The target is a DUF2262 domain-containing protein from Enterobacterales.

Target sequence: MSVNMGFYEDDEGISVDLVLSVFGHFLVQCVNLESDSVDEKMKKDIDFLIKKQKNFSEKIATETQAYSKRIYGTDAKDLILLKVYLSPDEDNEFGFMFSTDLDEEHGIGIKFKGLAVKKIGSGETAFL

Starting minibinder sequence: SSERERRRLIGSYVVQNLKHLIERARNGDKLLKDARITLRAGKKYLPPEQFEELREIVYEVLNA

This is the structural model for those sequences.
Amino acid sequence: MSVNMGFYEDDEGISVDLVLSVFGHFLVQCVNLESDSVDEKMKKDIDFLIKKQKNFSEKIATETQAYSKRIYGTDAKDLILLKVYLSPDEDNEFGFMFSTDLDEEHGIGIKFKGLAVKKIGSGETAFL
Amino acid sequence: SSERERRRLIGSYVVQNLKHLIERARNGDKLLKDARITLRAGKKYLPPEQFEELREIVYEVLNA
């Protein structure tokens, strides 16, 4: 399976724009934080992300609902994926940044190791 | 456009994170990687004057 050949340099790292259809019909930047070149690790992480996107979507739905009830007292029904983050130092680490109408100043960020939720919080959780 | 709105939202989250980093640094937290990553985002998403102001505060607090 080939990965999108549109890799480009960005201030935050090597990036590619993806359509992850489980989250919407728009391009989302996927950035390999602090990277200066495309490598096999990045390609493998992107392949895993694309192949497992349904699994990510299901876990994100569960975790964001629990988080939103805990923090805002209500369900987060209008999540929009803004950006995806990969780590150059960690295999299979993925950050997803979402906006929510419930909190336009903070958003929701989720970090995964593989398909296991590692951390959930405000938007910066996706990249820190 | 929706791209402009998404960029604005990311920028807003970066500002909030920079403010939070400043508070954590004032409390003695060790944050060099977090600051480096977040400052790169700030340079990308924030107006230059706002970015330089926040960058100076981050540098000052981390070197205190």
């Amino acid at each position: 399976m080939s990965v999108n050949m549109g890799f480009y340099e960005d201030d935050e790292g090597i990036s590619v724009d993806l359509v992850l259809s489980v989250f919407g019909h728009f391009l989302v930047q996927c950035v390999n934080l602090e990277s200066d070149s495309v490598d096999e690790k990045m390609k493998k992480d992107i392949d895993f992300l694309i192949k497992k996107q349904k699994n990510f979507s299901e876990k994100i739905a569960t975790e964001t609902q629990a988080y939103s009830k805990r923090i805002y007292g209500t369900d987060a029904k209008d999540l929009i994926l803004l950006k995806v983050y990969l780590s150059p130092d960690e295999d299979n680490e993925f950050g997803f940044m979402f906006s929510t109408d419930l909190d336009e100043e903070h958003g929701i960020g989720i970090k995964f190791k593989g398909l296991a939720v590692k951390k959930i919080g405000s938007g910066e959780t996706a990249f820190l | 456009s929706s791209e402009r709105e998404r960029r604005r939202l990311i920028g807003s989250y970066v500002v909030q994170n920079l403010k939070h980093l400043i508070e954590r640094a004032r409390n003695g937290d060790k944050l060099l990687k977090d600051a480096r990553i977040t400052l790169r985002a700030g340079k990308k998403y924030l107006p230059p004057e706002q970015f330089e102001e926040l960058r100076e505060i981050v540098y000052e607090v981390l070197n205190a």

Every structure and every change in binding described here is computed rather than measured.

Q: Binder residue I37, on helix 2, rests against the target's L33, E34, F127 and L128. What does the swap I37K do?

A: The modelled interaction gets weaker. Lysine keeps F127 and L128 but loses L33 and E34, probably because a charged side chain suits this largely hydrophobic patch less well. The starting design remains the template, the best design so far.

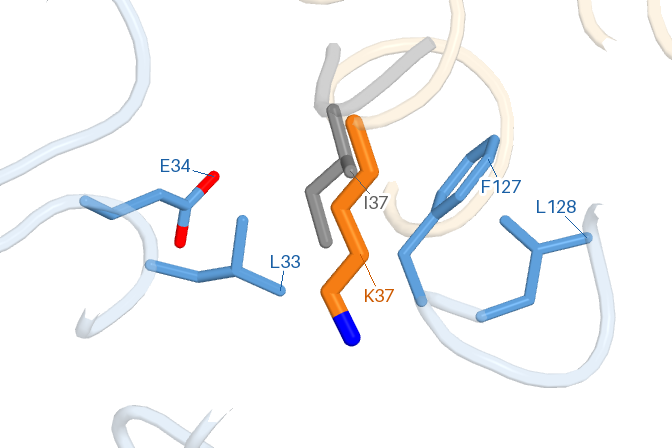
I37K beside target L33, E34, F127 and L128, with the old side chain gray, the new one orange and target residues blue. Throughout, dashed lines are the polar contacts of just the one model drawn; the text goes by what most predictions agree on, which may be fewer bonds.

Q: The binder's Q16 touches target E105 and H106, its N17 touches E124, and its D34 touches L128. How do Q16N, N17K and D34Y fare together?

A: This candidate comes out far behind in the prediction. N16 hydrogen-bonds to the E105 backbone but loses H106, K17 touches E124 and L128, and Y34 stays on L128. Among other shifts, binder I37 loses target F127. The lost packing may matter, but no single swap can be blamed.

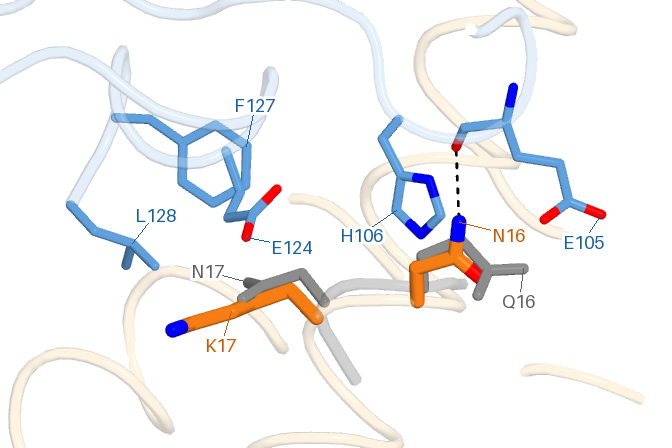
N17K and Q16N near target E105, H106, E124, F127 and L128.

Q: Binder L9 lies against target L82, Y13 spans target L82, M97, S99 and E105 through G107, and T38 grazes target F127 and L128. What follows from L9F, Y13I and T38I?

A: The calculation strongly disfavors the combination. It yields no reliable binding arrangement, so contacts cannot show which swap is responsible.

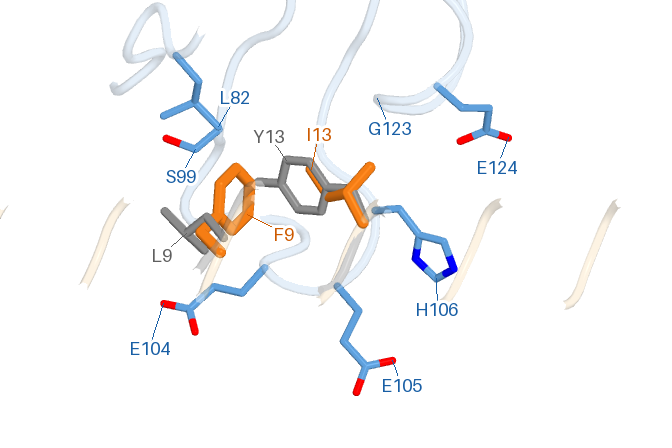
Y13I and L9F laid onto the template's pose, near target L82, S99, H106 and G123.

Q: A41, on binder helix 2, only brushes target E12. What happens with A41Y?

A: The swap is predicted to be highly deleterious, and the binder cannot be placed with confidence. A large ring may be hard to accommodate between this helix and the target.

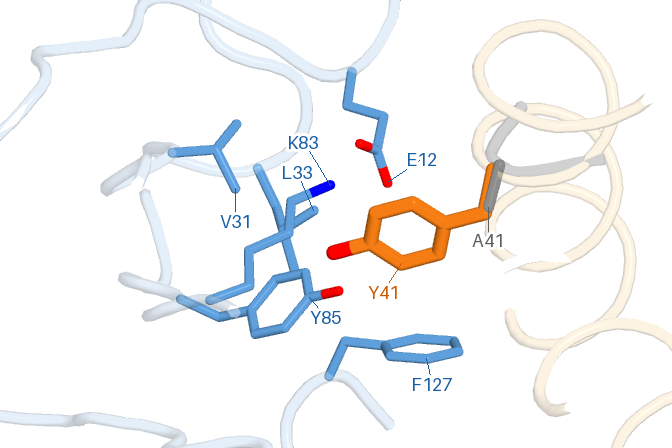
A41Y laid onto the template's pose, among target E12, L33, K83, Y85 and F127.

Q: Binder K44 forms salt bridges with target D10 and E12 and a hydrogen bond with Q29, while sitting near the target's positive K83. How does K44H compare?

A: The modelled interaction gets much weaker, with no dependable pose. Histidine is shorter and mostly uncharged, so it probably cannot replace lysine's attraction to the acidic pair.

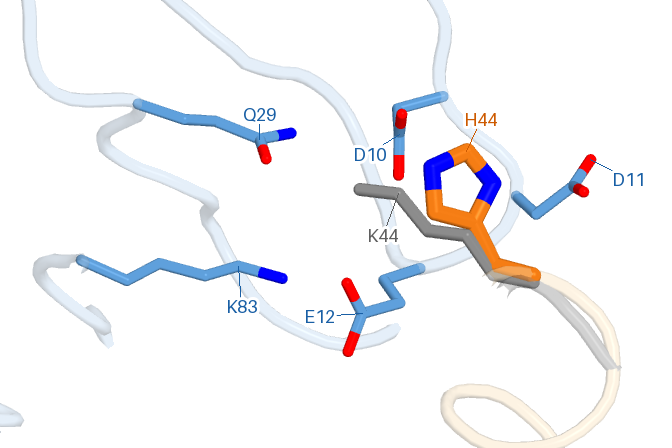
K44H overlaid on the template's pose, with target D10, E12, Q29 and K83.

Q: D34, on binder helix 2, leans on target L128. What is the effect of D34V alone?

A: It falls far behind in the prediction, and no trustworthy complex emerges to explain why. Valine might seem a natural partner for leucine, but its branching near the backbone could be awkward in this helix.

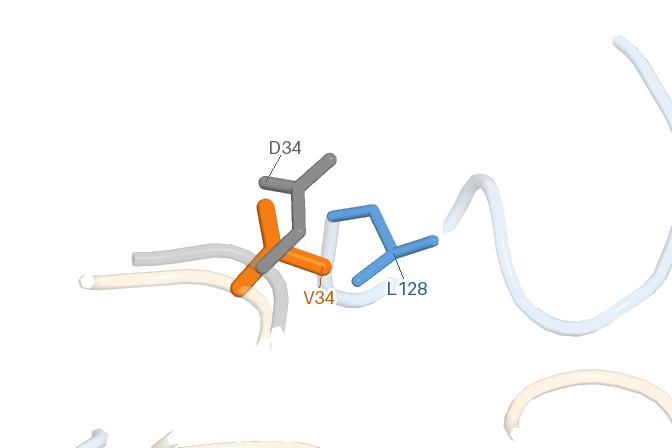
D34V next to target L128.

Q: Binder I10 contacts target L82, K83 and M97, K33 skims target D89, and I37 covers target L33, E34, F127 and L128. What about the conservative set I10V, K33R and I37L?

A: The set is heavily disfavored by the calculation, which leaves the binder's placement uncertain. The exact shapes of the isoleucines may matter, although this candidate does not separate the swaps.

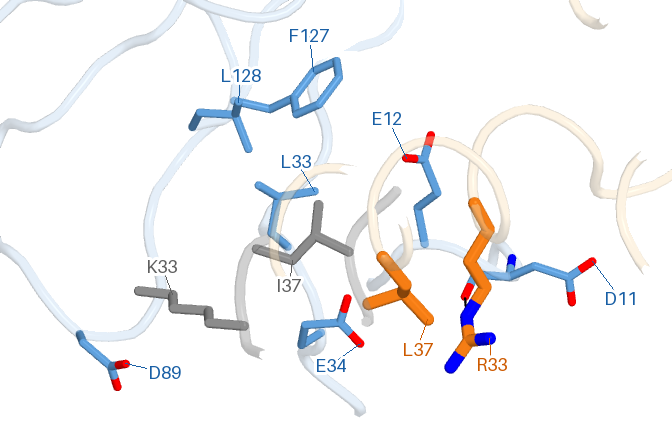
I37L and K33R with target L33, E34, D89, F127 and L128.

Q: Binder S12 lightly touches target E104 and E105, Y13 spreads over target L82, M97, S99 and E105 through G107, and L31, in the binder's loop, has no steady target contact. How do S12N, Y13I and L31S perform?

A: The modelled interaction gets much stronger, and this candidate becomes the template. I13 sits against target M97, H106, G107 and G123, while N12 and S31 add no steady contact. Nearby, binder R6 gains target I80, L9 gains target S99, and R8 forms a salt bridge with target E104, though some packing on target K83 and E12 is lost.

A more compact residue at position 13 may let helix 1 settle better. Still, Y13I was also in a losing combination, and the credit belongs to the set.

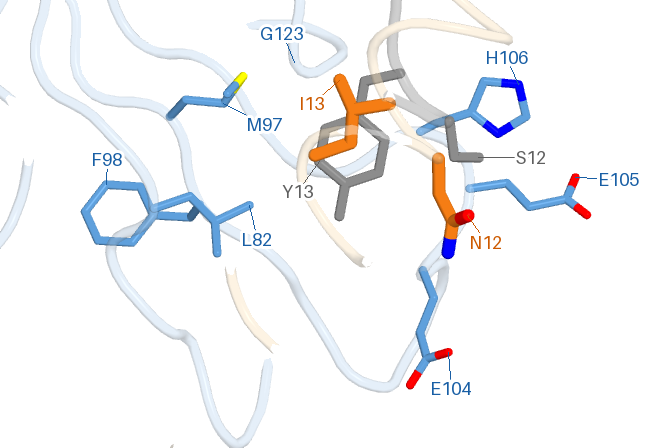
Y13I and S12N with target L82, M97, E104, H106 and G123.

Q: L18, on binder helix 1, makes no lasting contact with the target. Does L18F matter?

A: Yes, it is predicted to be very deleterious. F18 has no steady target contact either, but the salt bridge from binder R8 to target E104 disappears, as does packing on target S99 and G123, despite gains at target K83 and H106. The ring may shift how the binder's helices fit together.

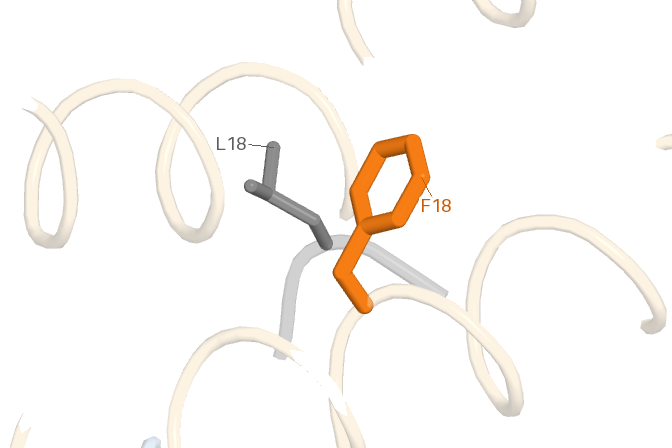
L18F, with no target residue close enough to draw.

Q: Binder L9 now touches target L82, S99 and E104. What does L9I change?

A: The swap is predicted to be neutral, so the template keeps leucine. Isoleucine loses E104 but holds L82 and S99, suggesting that a similarly sized aliphatic side chain can do the same job.

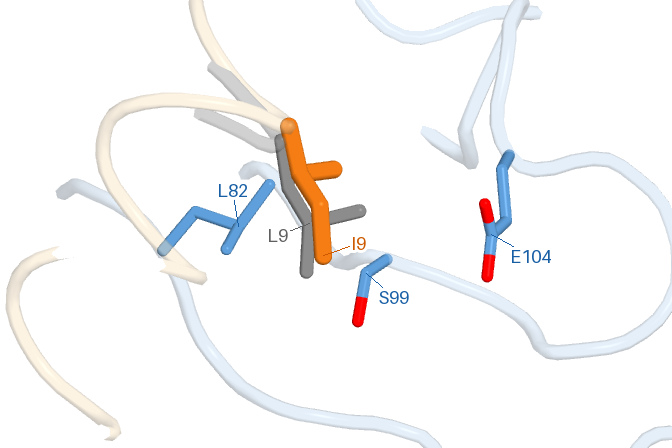
L9I beside target L82, S99 and E104.

Q: Binder I13 nestles against target M97, H106, G107 and G123. How does I13S fare?

A: It comes out far behind in the prediction, without a credible pose. Small, polar serine probably cannot cover the surface that isoleucine buries.

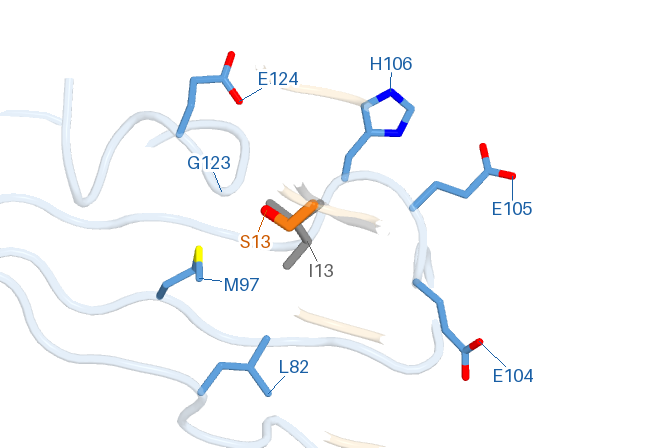
I13S laid onto the template's pose, near target L82, M97, H106 and G123.

Q: Binder R8 makes a salt bridge with target E104. What happens with R8Y?

A: The modelled interaction stays about the same, and the swap is not kept. Tyrosine finds no steady partner, and binder L9 loses target S99. The salt bridge seems to contribute little, as is common for charge pairs exposed to water.

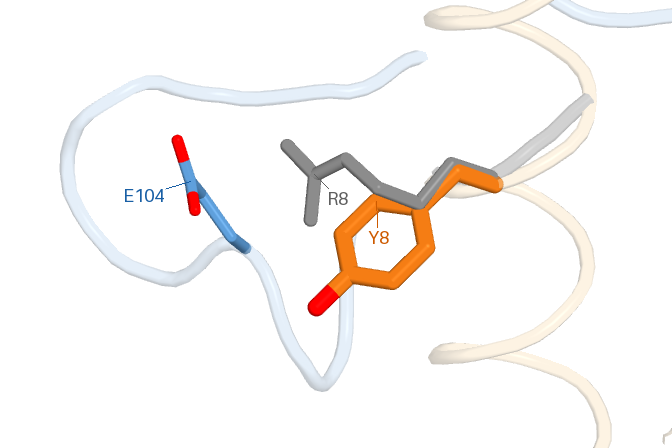
R8Y beside target E104.

Q: Binder E3 has no stable target contact, L9 meets target L82, S99 and E104, and I13 meets target M97, H106, G107 and G123. What do E3K, L9F and I13V do together?

A: The calculation strongly disfavors them, and the binder adopts a different pose. F9 reaches L82, M97, S99 and H106, while V13 touches only L82. The ring may be taking over space that position 13 had filled, but the individual effects are unresolved.

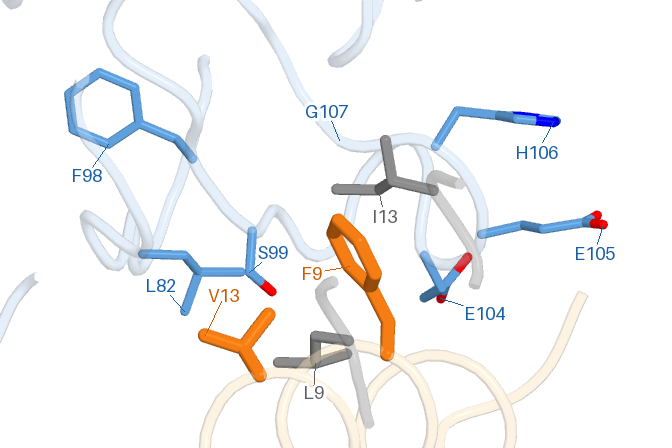
L9F and I13V with target L82, S99, H106 and G107.

Q: Binder A41 has only a glancing contact with target E12. How does A41F compare with the template?

A: The modelled interaction gets much weaker. Phenylalanine does reach target M97 and F127, but binder I13 loses target G123 and binder N17 loses F127. Together with A41Y, this suggests that bulk here disturbs the fit of the neighboring interface.

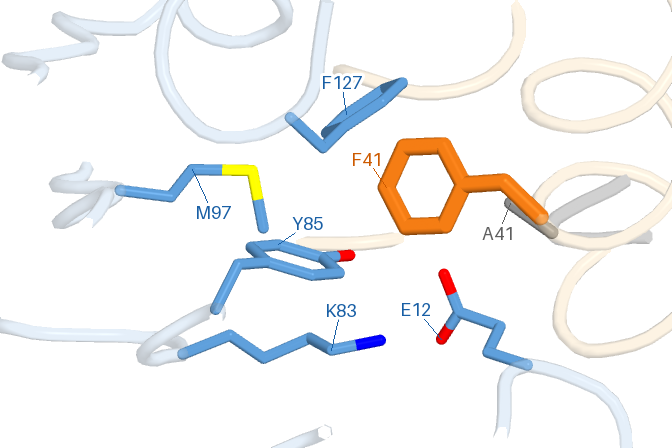
A41F among target E12, K83, Y85, M97 and F127.

Q: Binder R6 lies along target F26, I80 and L82, D34 touches target L128, and K44 pairs with target D10, E12 and Q29. What comes of R6F, D34M and K44Y?

A: This candidate trails by a wide margin in the prediction and has no reliable pose. Losing the charge at position 44 is a plausible cause, given K44H, though the other swaps may contribute.

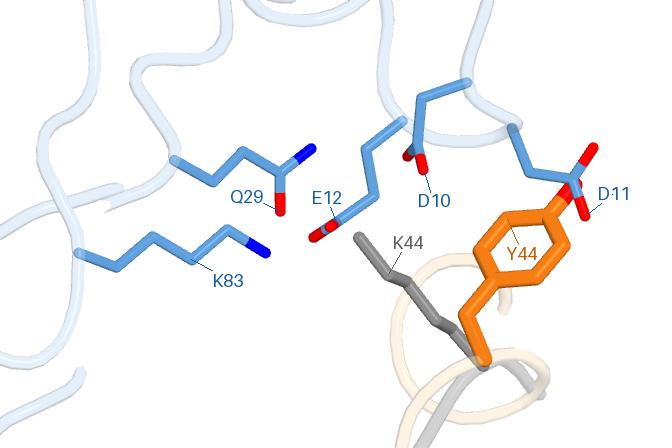
K44Y overlaid on the template's pose, with target D10, E12, Q29 and K83.

Q: Binder L9 contacts target L82, S99 and E104, I10 rests on target L82 and M97, and R40 forms a salt bridge with target E34. What about L9Y, I10D and R40K?

A: The trio is predicted to be severely deleterious, with no convincing placement. Putting aspartate against hydrophobic L82 and M97 is likely costly, but that swap is not tested alone.

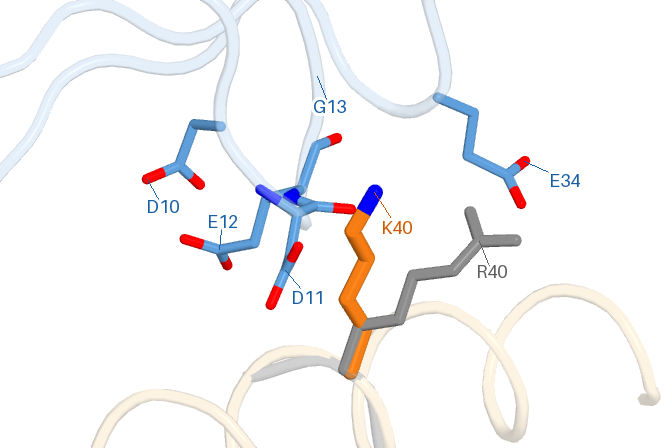
R40K laid onto the template's pose, near target D10, D11, E12 and E34.

Q: N17, on binder helix 1, touches target E124 and F127. What does N17A do?

A: It comes out ahead in the prediction and joins the template. Alanine keeps only E124, but binder T38 now meets F127, R40 meets target D11, and N12 hydrogen-bonds to the backbone of target E104. A small, helix-favoring residue may let both helices seat more closely.

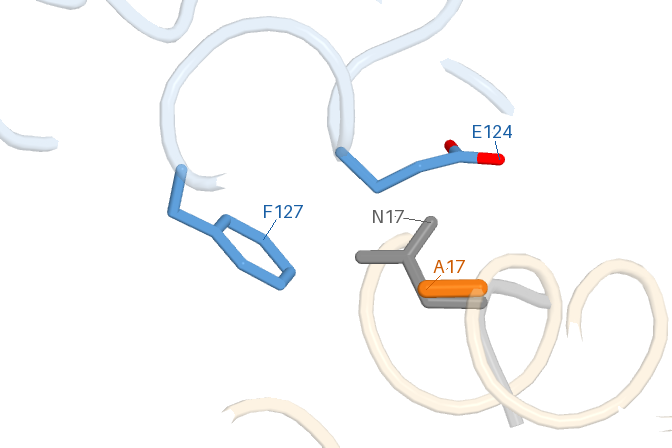
N17A beside target E124 and F127.

Q: Binder R4 has no steady target partner, L9 touches target L82, S99 and E104, and N12 hydrogen-bonds to the E104 backbone. How do R4E, L9I and N12E fare?

A: The prediction puts them about level with the template, which stays unchanged. E4 makes no steady contact, I9 retains only S99, and binder E12 gives up the hydrogen bond while placing a negative charge near E104. The contacts do not explain why this costs so little.

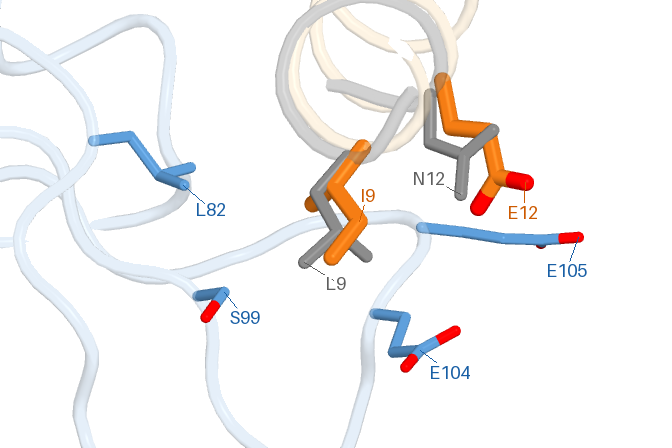
L9I and N12E with target L82, S99, E104 and E105.

Q: Binder I13 covers target M97, H106, G107 and G123, A17 touches target E124, and R40 engages target D11, E12 and E34. What results from I13S, A17Y and R40K?

A: The modelled interaction gets far weaker, and the pose changes. S13 now meets target F26 and L27, Y17 meets target H25, and K40 forms salt bridges with target D78 and D101. Since I13S alone is strongly disfavored, it could account for much of the loss.

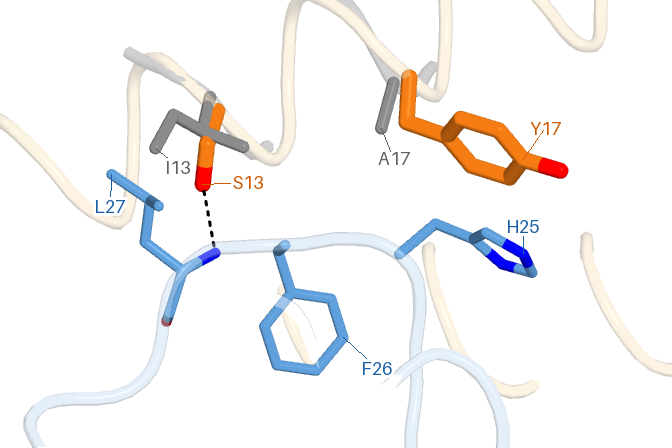
I13S and A17Y near target H25, F26 and L27, with the old binder laid onto the new pose.

The best design overall carries S12N, Y13I, N17A and L31S. It comes out far ahead of the start in the prediction, with a confidently modelled interface.

Final sequence: SSERERRRLIGNIVVQALKHLIERARNGDKSLKDARITLRAGKKYLPPEQFEELREIVYEVLNA

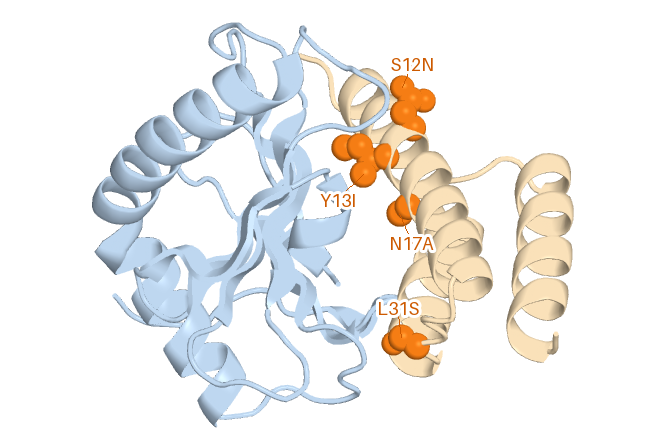
The final complex, with the target pale blue, the binder pale orange and the side chains that differ from the start as orange spheres.

On binder helix 1, the predictions favor aliphatic side chains facing the target's L82, M97, S99 and H106: leucine or isoleucine at position 9, and isoleucine at 10 and 13. Binder R6 extends this surface toward target F26 and I80, and alanine is preferred to asparagine at 17. Positions 8 and 12, near target E104, appear more tolerant.

On helix 2, they favor hydrophobic I37 against target L33, F127 and L128, and positive K44 facing target D10 and E12. The best design also keeps D34, and pairs R36 and R40 with target E34. The calculations argue against rings at binder positions 18 and 41, serine at 13, valine at 34, lysine at 37 and loss of the positive charge at 44.